The target is a bacterial HicB-like antitoxin of toxin-antitoxin system domain-containing protein.

Target sequence: MKYAVVFEKAANNWGTYVPDLPGCITTAPTLEDARRLIAEAIEFHIEGLRLHGYPVPAPIAVAETVEVKAA

Starting antibody Fv, with heavy (H:) and light (L:) chains each numbered sequentially: VH: QVELVQSGAEVKKPGESLKISCKGSGYTRKLRQVGWVRQAPGKGLEWMGIIFFVIDYARYSPSFQGQVTISADKSISTAYLQWSSLKASDTAMYYCARAGGPFSRGGLEYWGQGTLVTVSS VL: DIALTQPASVSGSPGQSITISCTGTSSDVGFWKYMSWYQQHPGKAPKLMIYEVSKRPSGVSNRFSGSKSGNTASLTISGLQAEDEADYYCSSPIPFENRFVFGGGTKLTVL

Modelled complex:
């Protein structure tokens, strides 16, 4: 099962969120740490949903880069 | 089923060091993360900070940054809270707690029984 | 900085409904979906009563309900019982800082 993730660079860390899992948000000091932490956070989020009898949202979001002619 | 078991009560003098522990058992032996909460006598709950086991990363509330050390030993599912030099104002009940899901979404569903730390001359 | 304000005390009689408020600063807007409430009896660890504003963990009575309006979250306890006498704390996460903030607590007395 593969969920799209978005990494945002901040002044002193990296914020990461998962479009298909609202509230699954983490921060870490480096991008490498952010990758590891969000992977665990997704598993933890799904574990929590199942434990409480909530449905697990399907991974329907896809993230891509699009080349554009900037003004 | 989640159980968080904390180390026993401590009576200390100012200037002494201390390290208290929080061990997970049962279903949550893979703790993933553990937060620490302070409650001074007769006062409210205060968030101290959190440790993320997978990256060995501690994050502190501003008022506790530099005042304590939060650490973990993933191999024994244990988190630690540590002072290098205790003050009388450190007298409080200390709870470890863990959310039922990622920190930013869930509430703190699992709590240790608390460790009373008394610091007096 | 984020602060959560609760009344210091509330009281009610057995069988009544009461509401405890928790008001945050406007900088909390976007995190109000994740408000939680805790009950603490003397000498005991806090117990999670409500998470995500209005959800109850397994084993929490449906007499406890949560809601929000603007910057104010509310815990409502219907059919007050003697065992409801405790301290109640609201809390909000600050996800991009990896921390929680707690309200100052509310002492509920059942008369």
């Amino acid at each position: 099962m593969k969920y799209a993730v978005v990494f945002e660079k901040a002044a002193n860390n990296w914020g990461t969120y998962v479009p298909d899992l609202p509230g699954c948000i983490t921060t870490a000091p480096t991008l490498e740490d952010a990758r590891r932490l969000i992977a665990e956070a997704i598993e933890f989020h799904i574990e929590g949903l199942r434990l409480h009898g909530y449905p697990v949202p399907a991974p329907i979001a896809v993230a891509e880069t699009v080349e554009v002619k900037a003004a | 089923q989640v159980e968080l078991v904390q180390s026993g009560a401590e009576v200390k003098k100012p200037g002494e060091s201390l390290k208290i522990s929080c061990k997970g058992s049962g279903y949550t032996r893979k703790l993933r993360q553990v937060g620490w909460v302070r409650q001074a006598p007769g006062k409210g709950l205060e968030w101290m900070g959190i440790i993320f086991f997978v990256i060995d990363y501690a994050r502190y509330s501003p008022s506790f940054q530099g005042q304590v050390t939060i650490s973990a030993d993933k191999s024994i599912s244990t988190a630690y809270l540590q002072w290098s030099s205790l003050k009388a104002s450190d007298t409080a009940m200390y709870y470890c707690a863990r959310a039922g899901g990622p920190f930013s979404r869930g509430g703190l569903e699992y709590w240790g029984q608390g460790t009373l730390v008394t610091v007096s001359s | 900085d984020i602060a959560l304000t609760q009344p210091a005390s509330v009281s009610g009689s057995p069988g009544q409904s009461i509401t405890i408020s928790c008001t945050g600063t406007s900088s909390d807007v976007g995190f109000w979906k994740y408000m939680s409430w805790y009950q603490q009896h003397p000498g005991k660890a806090p117990k999670l009563m409500i998470y995500e504003v209005s959800k109850r963990p397994s084993g929490v009575s449906n007499r406890f309900s949560g809601s929000k309006s603007g910057n104010t979250a509310s815990l409502t306890i219907s059919g007050l019982q003697a065992e409801d006498e405790a301290d109640y704390y609201c809390s909000s996460p600050i996800p991009f800082e990896n921390r929680f903030v707690f309200g100052g607590g509310t002492k509920l007395t059942v008369l």

Every structure here is predicted, and every effect comes from comparing computed interfaces rather than from measurement.

## Mutant 1: H:P102Y

We begin in CDR-H3 with H:P102Y, and predicted affinity stays about level. The proline rests against the target's Phe44 and His45, whereas tyrosine finds no lasting contact. The contacts don't explain why that loss is tolerated. We keep the starting design as the parent sequence.

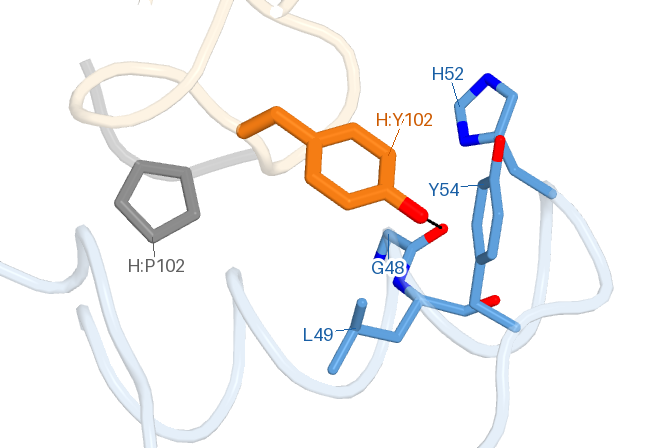
H:P102Y, with the old binder laid onto the new pose, shows the old side chain in gray, the new in orange, and target Gly48, Leu49, His52 and Tyr54 in blue. These views use one predicted model apiece and draw its polar contacts as dashes; the discussion ignores those that don't recur across predictions.

## Mutant 2: L:F96V

In CDR-L3, L:F96V leaves predicted affinity essentially unchanged. The ring covers target Gly15, Ile25 and Thr27. Valine trades that packing for a backbone hydrogen bond to Thr27, while L:Asn98 loses a bond there and H:Ser104 settles against target Gly23. These changes may cancel out, and phenylalanine stays.

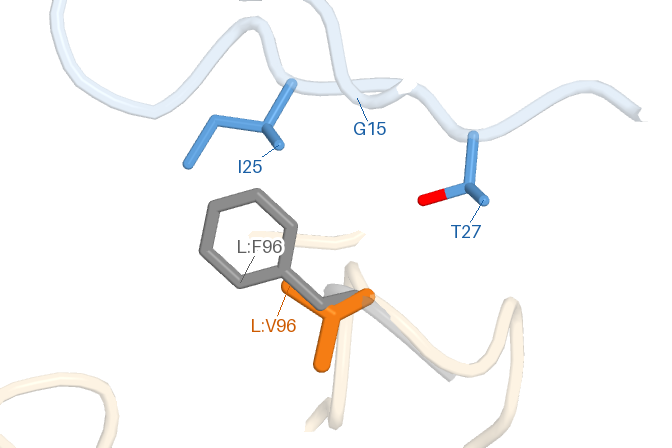
L:F96V beside target Gly15, Ile25 and Thr27.

## Mutant 3: H:R59Y + H:R105W + L:N98S

Now we combine H:R59Y + H:R105W + L:N98S, and predicted affinity rises. In CDR-H2, H:Arg59 only grazes the target, but tyrosine lies against target Thr27 and hydrogen bonds to it and to the Ala28 backbone. In CDR-H3, H:Trp105 exchanges arginine's hold on target His45 for packing against Ile25 and a bond to its backbone. In CDR-L3, L:Ser98 still bonds to target Thr27, though no longer to its backbone.

Tyrosine's ring and hydroxyl seem well suited to this target strand, but we can't divide the credit from this comparison. All three mutations enter the parent sequence.

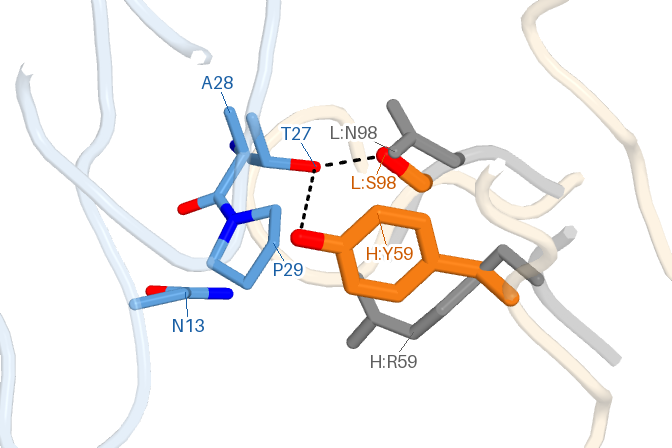
H:R59Y and L:N98S with target Asn13, Thr27, Ala28 and Pro29.

## Mutant 4: L:S98N

With the reversion L:S98N, predicted affinity falls sharply. Serine hydrogen bonds to target Thr27; with asparagine, the antibody can't be placed reliably, so we have no new contacts to read. Asparagine is accommodated in the starting design, so perhaps the smaller serine matters once H:Tyr59 also reaches Thr27. We keep serine.

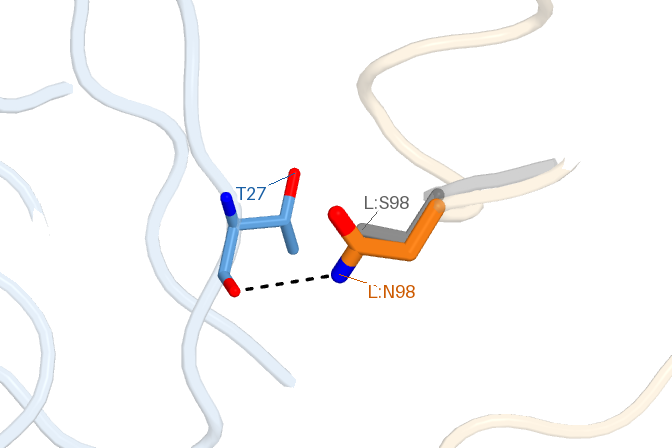
L:S98N next to target Thr27.

## Mutant 5: H:F103Y

Adding a hydroxyl in CDR-H3, H:F103Y, makes little difference to predicted affinity. Phenylalanine touches target Pro22, Gly23 and His45, and tyrosine retains only His45. The ring's contacts with that target loop therefore look dispensable, but the parent sequence stands.

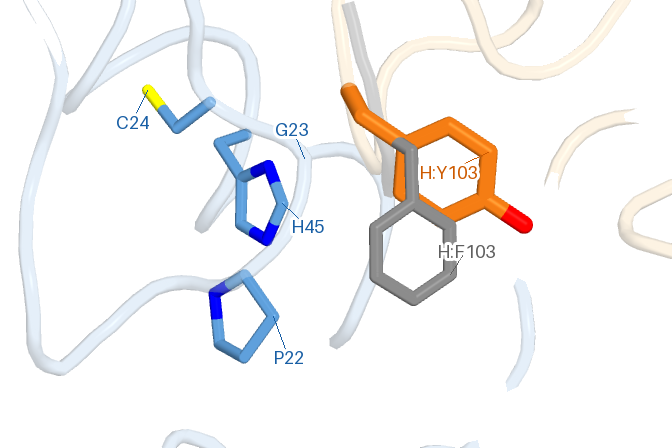
H:F103Y among target Pro22, Gly23, Cys24 and His45.

## Mutant 6: H:R32D + H:S104F + H:Y110I

Next comes H:R32D + H:S104F + H:Y110I, with a steep fall in predicted affinity. H:Arg32, in CDR-H1, lies along a target helix, touching Glu40 and Phe44 and forming salt bridges with Glu40, Glu43 and Glu47. The other two positions, in CDR-H3, make only glancing contacts. None of the replacements engages the target steadily, and the antibody shifts. The glutamates plausibly repel aspartate, though any of these mutations could contribute.

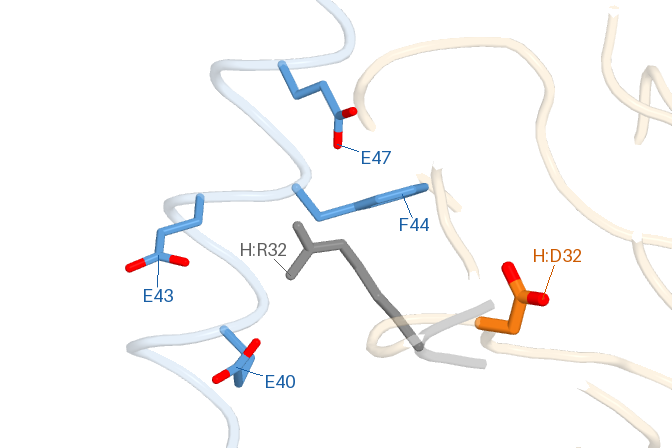
H:R32D with target Glu40, Glu43, Phe44 and Glu47.

## Mutant 7: H:R32K

What about H:R32K alone? Predicted affinity falls a long way. Lysine still touches target Glu40 but forms no salt bridges, and both it and H:Gln33 lose target Phe44. Positive charge is apparently not enough. Arginine's broad, flat tip can span neighboring carboxylates and lie against a ring, which may be why it suits this helix.

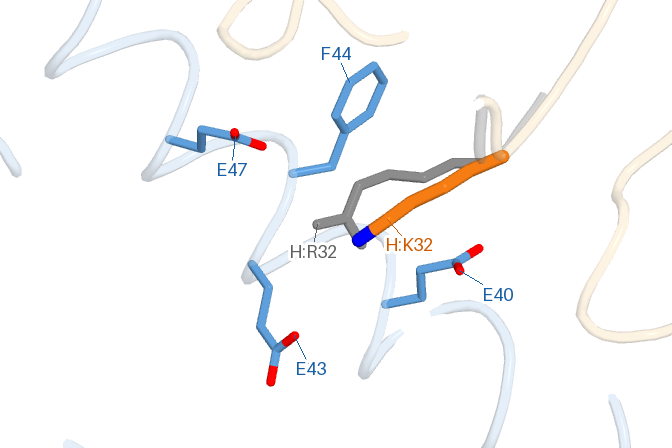
H:R32K alongside target Glu40, Glu43, Phe44 and Glu47.

## Mutant 8: H:G100A

H:G100A adds a methyl group in CDR-H3, and predicted affinity falls. Both residues merely brush target Phe44, Gly48 and His52, but nearby H:Pro102 loses its contact with Gly48. Glycine may allow a loop shape that alanine disturbs, and it stays in the parent sequence.

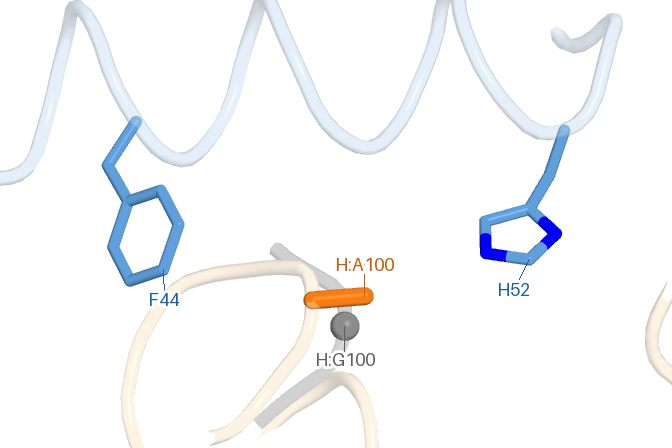
H:G100A near target Phe44 and His52.

## Mutant 9: H:V54W

In CDR-H2, H:V54W brings a large fall in predicted affinity. Valine nestles against target Leu37 and Glu40, with its backbone bonded to Arg36. The tryptophan mutant has no dependable modelled arrangement, so we can only infer that its bulk is too much this close to the helix.

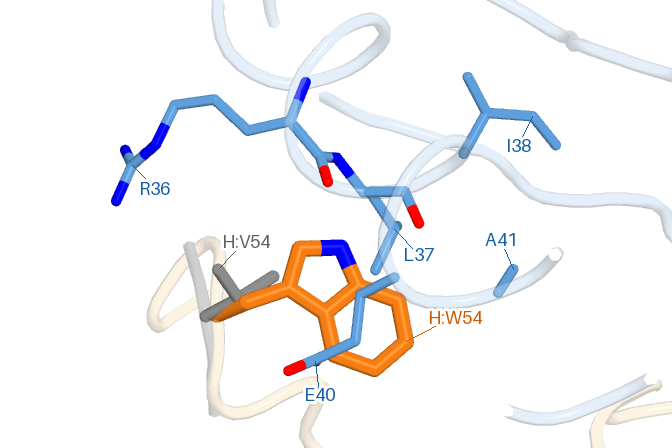
H:V54W, laid onto the parent sequence's pose, with target Arg36, Leu37, Ile38, Glu40 and Ala41.

## Mutant 10: H:R32Y + H:Y59R + H:P102F

With H:R32Y + H:Y59R + H:P102F, predicted affinity falls steeply. H:Tyr32 spreads over target Leu37, Glu40, Ala41 and Phe44 but cannot form salt bridges. H:Arg59 gives up the bonds to target Thr27 and Ala28, H:Phe102 loses the backbone bond to target His45, and the antibody shifts. The new packing seems not to repay the lost polar contacts, though we can't single out one mutation.

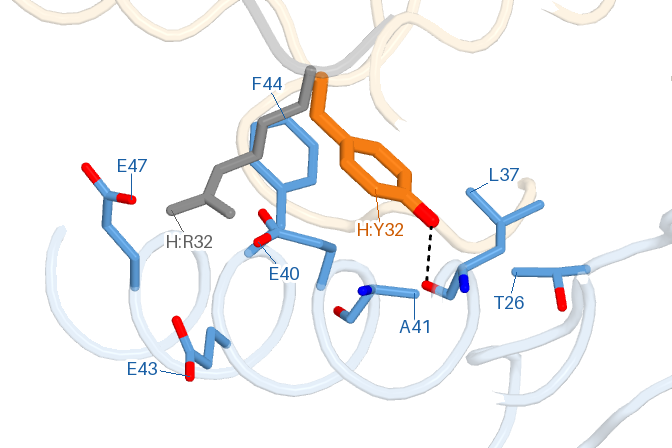
H:R32Y with target Thr26, Leu37, Glu40, Ala41, Glu43, Phe44 and Glu47.

## Mutant 11: H:Y59I + L:Y51E + L:P95L

For H:Y59I + L:Y51E + L:P95L, predicted affinity falls far below that of the parent sequence. Beforehand, H:Tyr59 bonds to target Thr27 and Ala28, the framework residue L:Tyr51 bonds to target Tyr54, and L:Pro95 in CDR-L3 sits against target Ile25. Afterward, the modelled complex is too uncertain to tell us which change matters most.

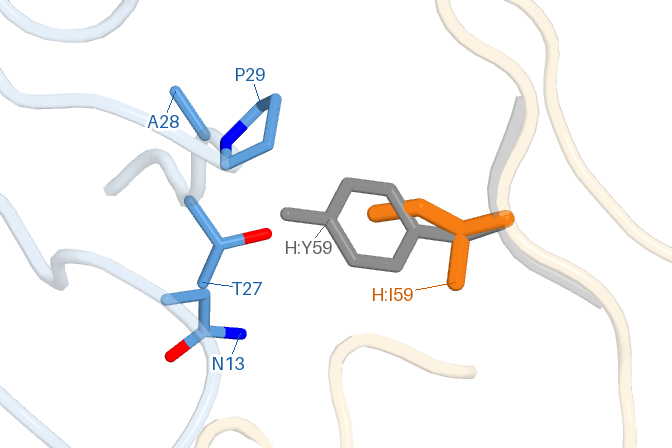
H:Y59I, laid onto the parent sequence's pose, with target Asn13, Thr27, Ala28 and Pro29.

## Mutant 12: H:R32K + H:R98F + H:P102W

Take H:R32K + H:R98F + H:P102W, and predicted affinity falls. Lysine keeps a salt bridge to target Glu40 but misses Glu43 and Glu47. In CDR-H3, H:Phe98 meets target Phe44 as arginine does, while H:Trp102 holds target His45 and Gly48 but loses Leu49 and His52. The fall is smaller than with lysine alone, perhaps because here it keeps that bridge and its Phe44 contact.

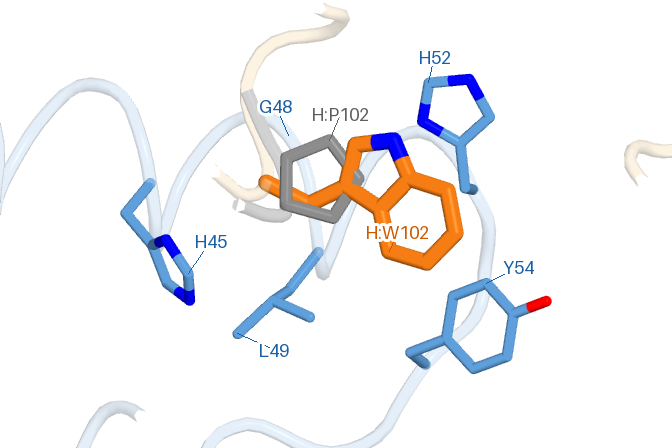
H:P102W beside target His45, Gly48, Leu49, His52 and Tyr54.

## Mutant 13: H:G101R

H:G101R, in CDR-H3, makes predicted affinity fall sharply. Glycine bonds backbone to backbone with target His45. Arginine replaces that bond with packing against His45, Gly48 and Leu49. Meanwhile, H:Gln33 and H:Arg98 lose target Phe44, and H:Arg32 loses its bridge to target Glu47. Making room for a long side chain here seems to unsettle the wider interface.

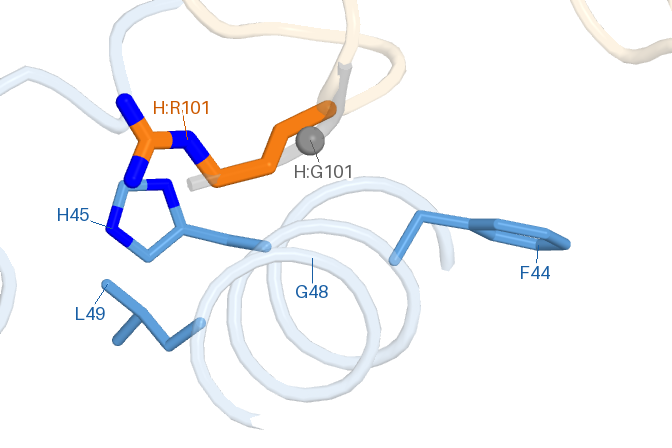
H:G101R with target Phe44, His45, Gly48 and Leu49.

## Mutant 14: H:D56S + H:Y59R + L:S98N

H:D56S + H:Y59R + L:S98N includes two reversions, and predicted affinity falls. Neither H:Asp56 nor its replacement in CDR-H2 holds the target. H:Arg59 loses tyrosine's bonds to target Thr27 and Ala28, while L:Asn98 regains its bond to the Thr27 backbone. The fall is milder than with L:S98N alone, which suggests that the residues sharing Thr27 work as a pair, though H:D56S clouds the comparison.

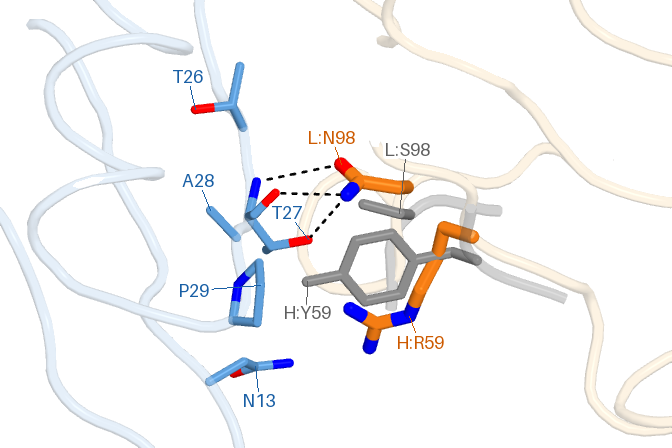
H:Y59R and L:S98N with target Asn13, Thr26, Thr27, Ala28 and Pro29.

## Mutant 15: H:W105A

H:W105A shortens a CDR-H3 side chain, and predicted affinity rises. Tryptophan's contacts with target Ile25 disappear, and alanine tucks against target Gly23, whose backbone regains a bond from H:Ser104. H:Pro102 trades target Gly48, Leu49 and its bond to His45 for Ala41 and Phe44. A small residue may let the loop seat more comfortably. Alanine joins the parent sequence.

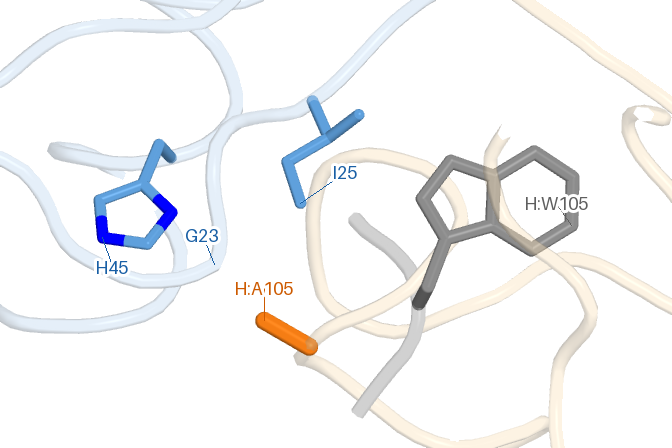
H:W105A near target Gly23, Ile25 and His45.

## Mutant 16: H:R32Y

When we make H:R32Y in this new parent sequence, predicted affinity falls. Tyrosine preserves the packing against target Glu40 and Phe44 but loses the salt bridge to Glu47. A new bridge from H:Lys30 to target Glu40 apparently doesn't compensate, and arginine stays.

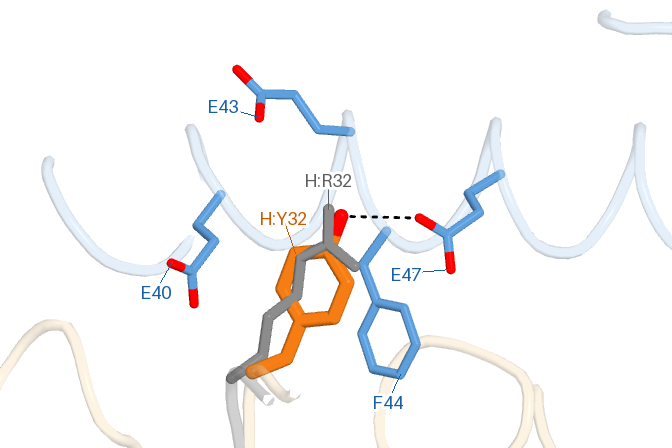
H:R32Y beside target Glu40, Glu43, Phe44 and Glu47.

## What the target wants

The best design carries H:R59Y + H:R105A + L:N98S. Its predicted affinity is far above that of the start, and its interface is modelled with moderate confidence.

Final sequence: VH: QVELVQSGAEVKKPGESLKISCKGSGYTRKLRQVGWVRQAPGKGLEWMGIIFFVIDYAYYSPSFQGQVTISADKSISTAYLQWSSLKASDTAMYYCARAGGPFSAGGLEYWGQGTLVTVSS VL: DIALTQPASVSGSPGQSITISCTGTSSDVGFWKYMSWYQQHPGKAPKLMIYEVSKRPSGVSNRFSGSKSGNTASLTISGLQAEDEADYYCSSPIPFESRFVFGGGTKLTVL

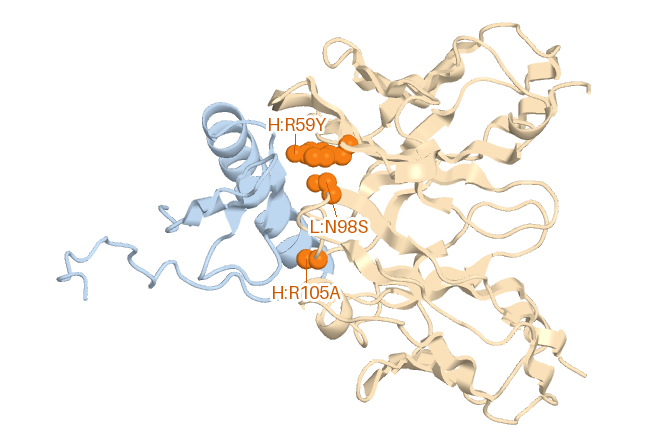
The whole final complex shows the target in pale blue and the antibody in pale orange, with side chains that differ from the start as orange spheres.

Along the target's acidic helix, the predictions favor H:Arg32, which both bridges to Glu47 and joins H:Gln33 and H:Arg98 around target Phe44. They also favor the compact H:Val54 against target Leu37 and Glu40. At target Thr27, they prefer a hydrogen-bonding aromatic, H:Tyr59, together with a small polar partner, L:Ser98. In CDR-H3, they favor small residues: H:Gly100 and H:Gly101 beside the helix, and H:Ala105 against target Gly23.

There is some latitude at H:Pro102, H:Phe103 and L:Phe96, where the single mutations tried leave predicted affinity about level. The predictions argue against replacing H:Arg32, even with lysine, putting a bulky ring in place of H:Val54, pairing L:Asn98 with H:Tyr59, or adding side chains at H:Gly100 and H:Gly101.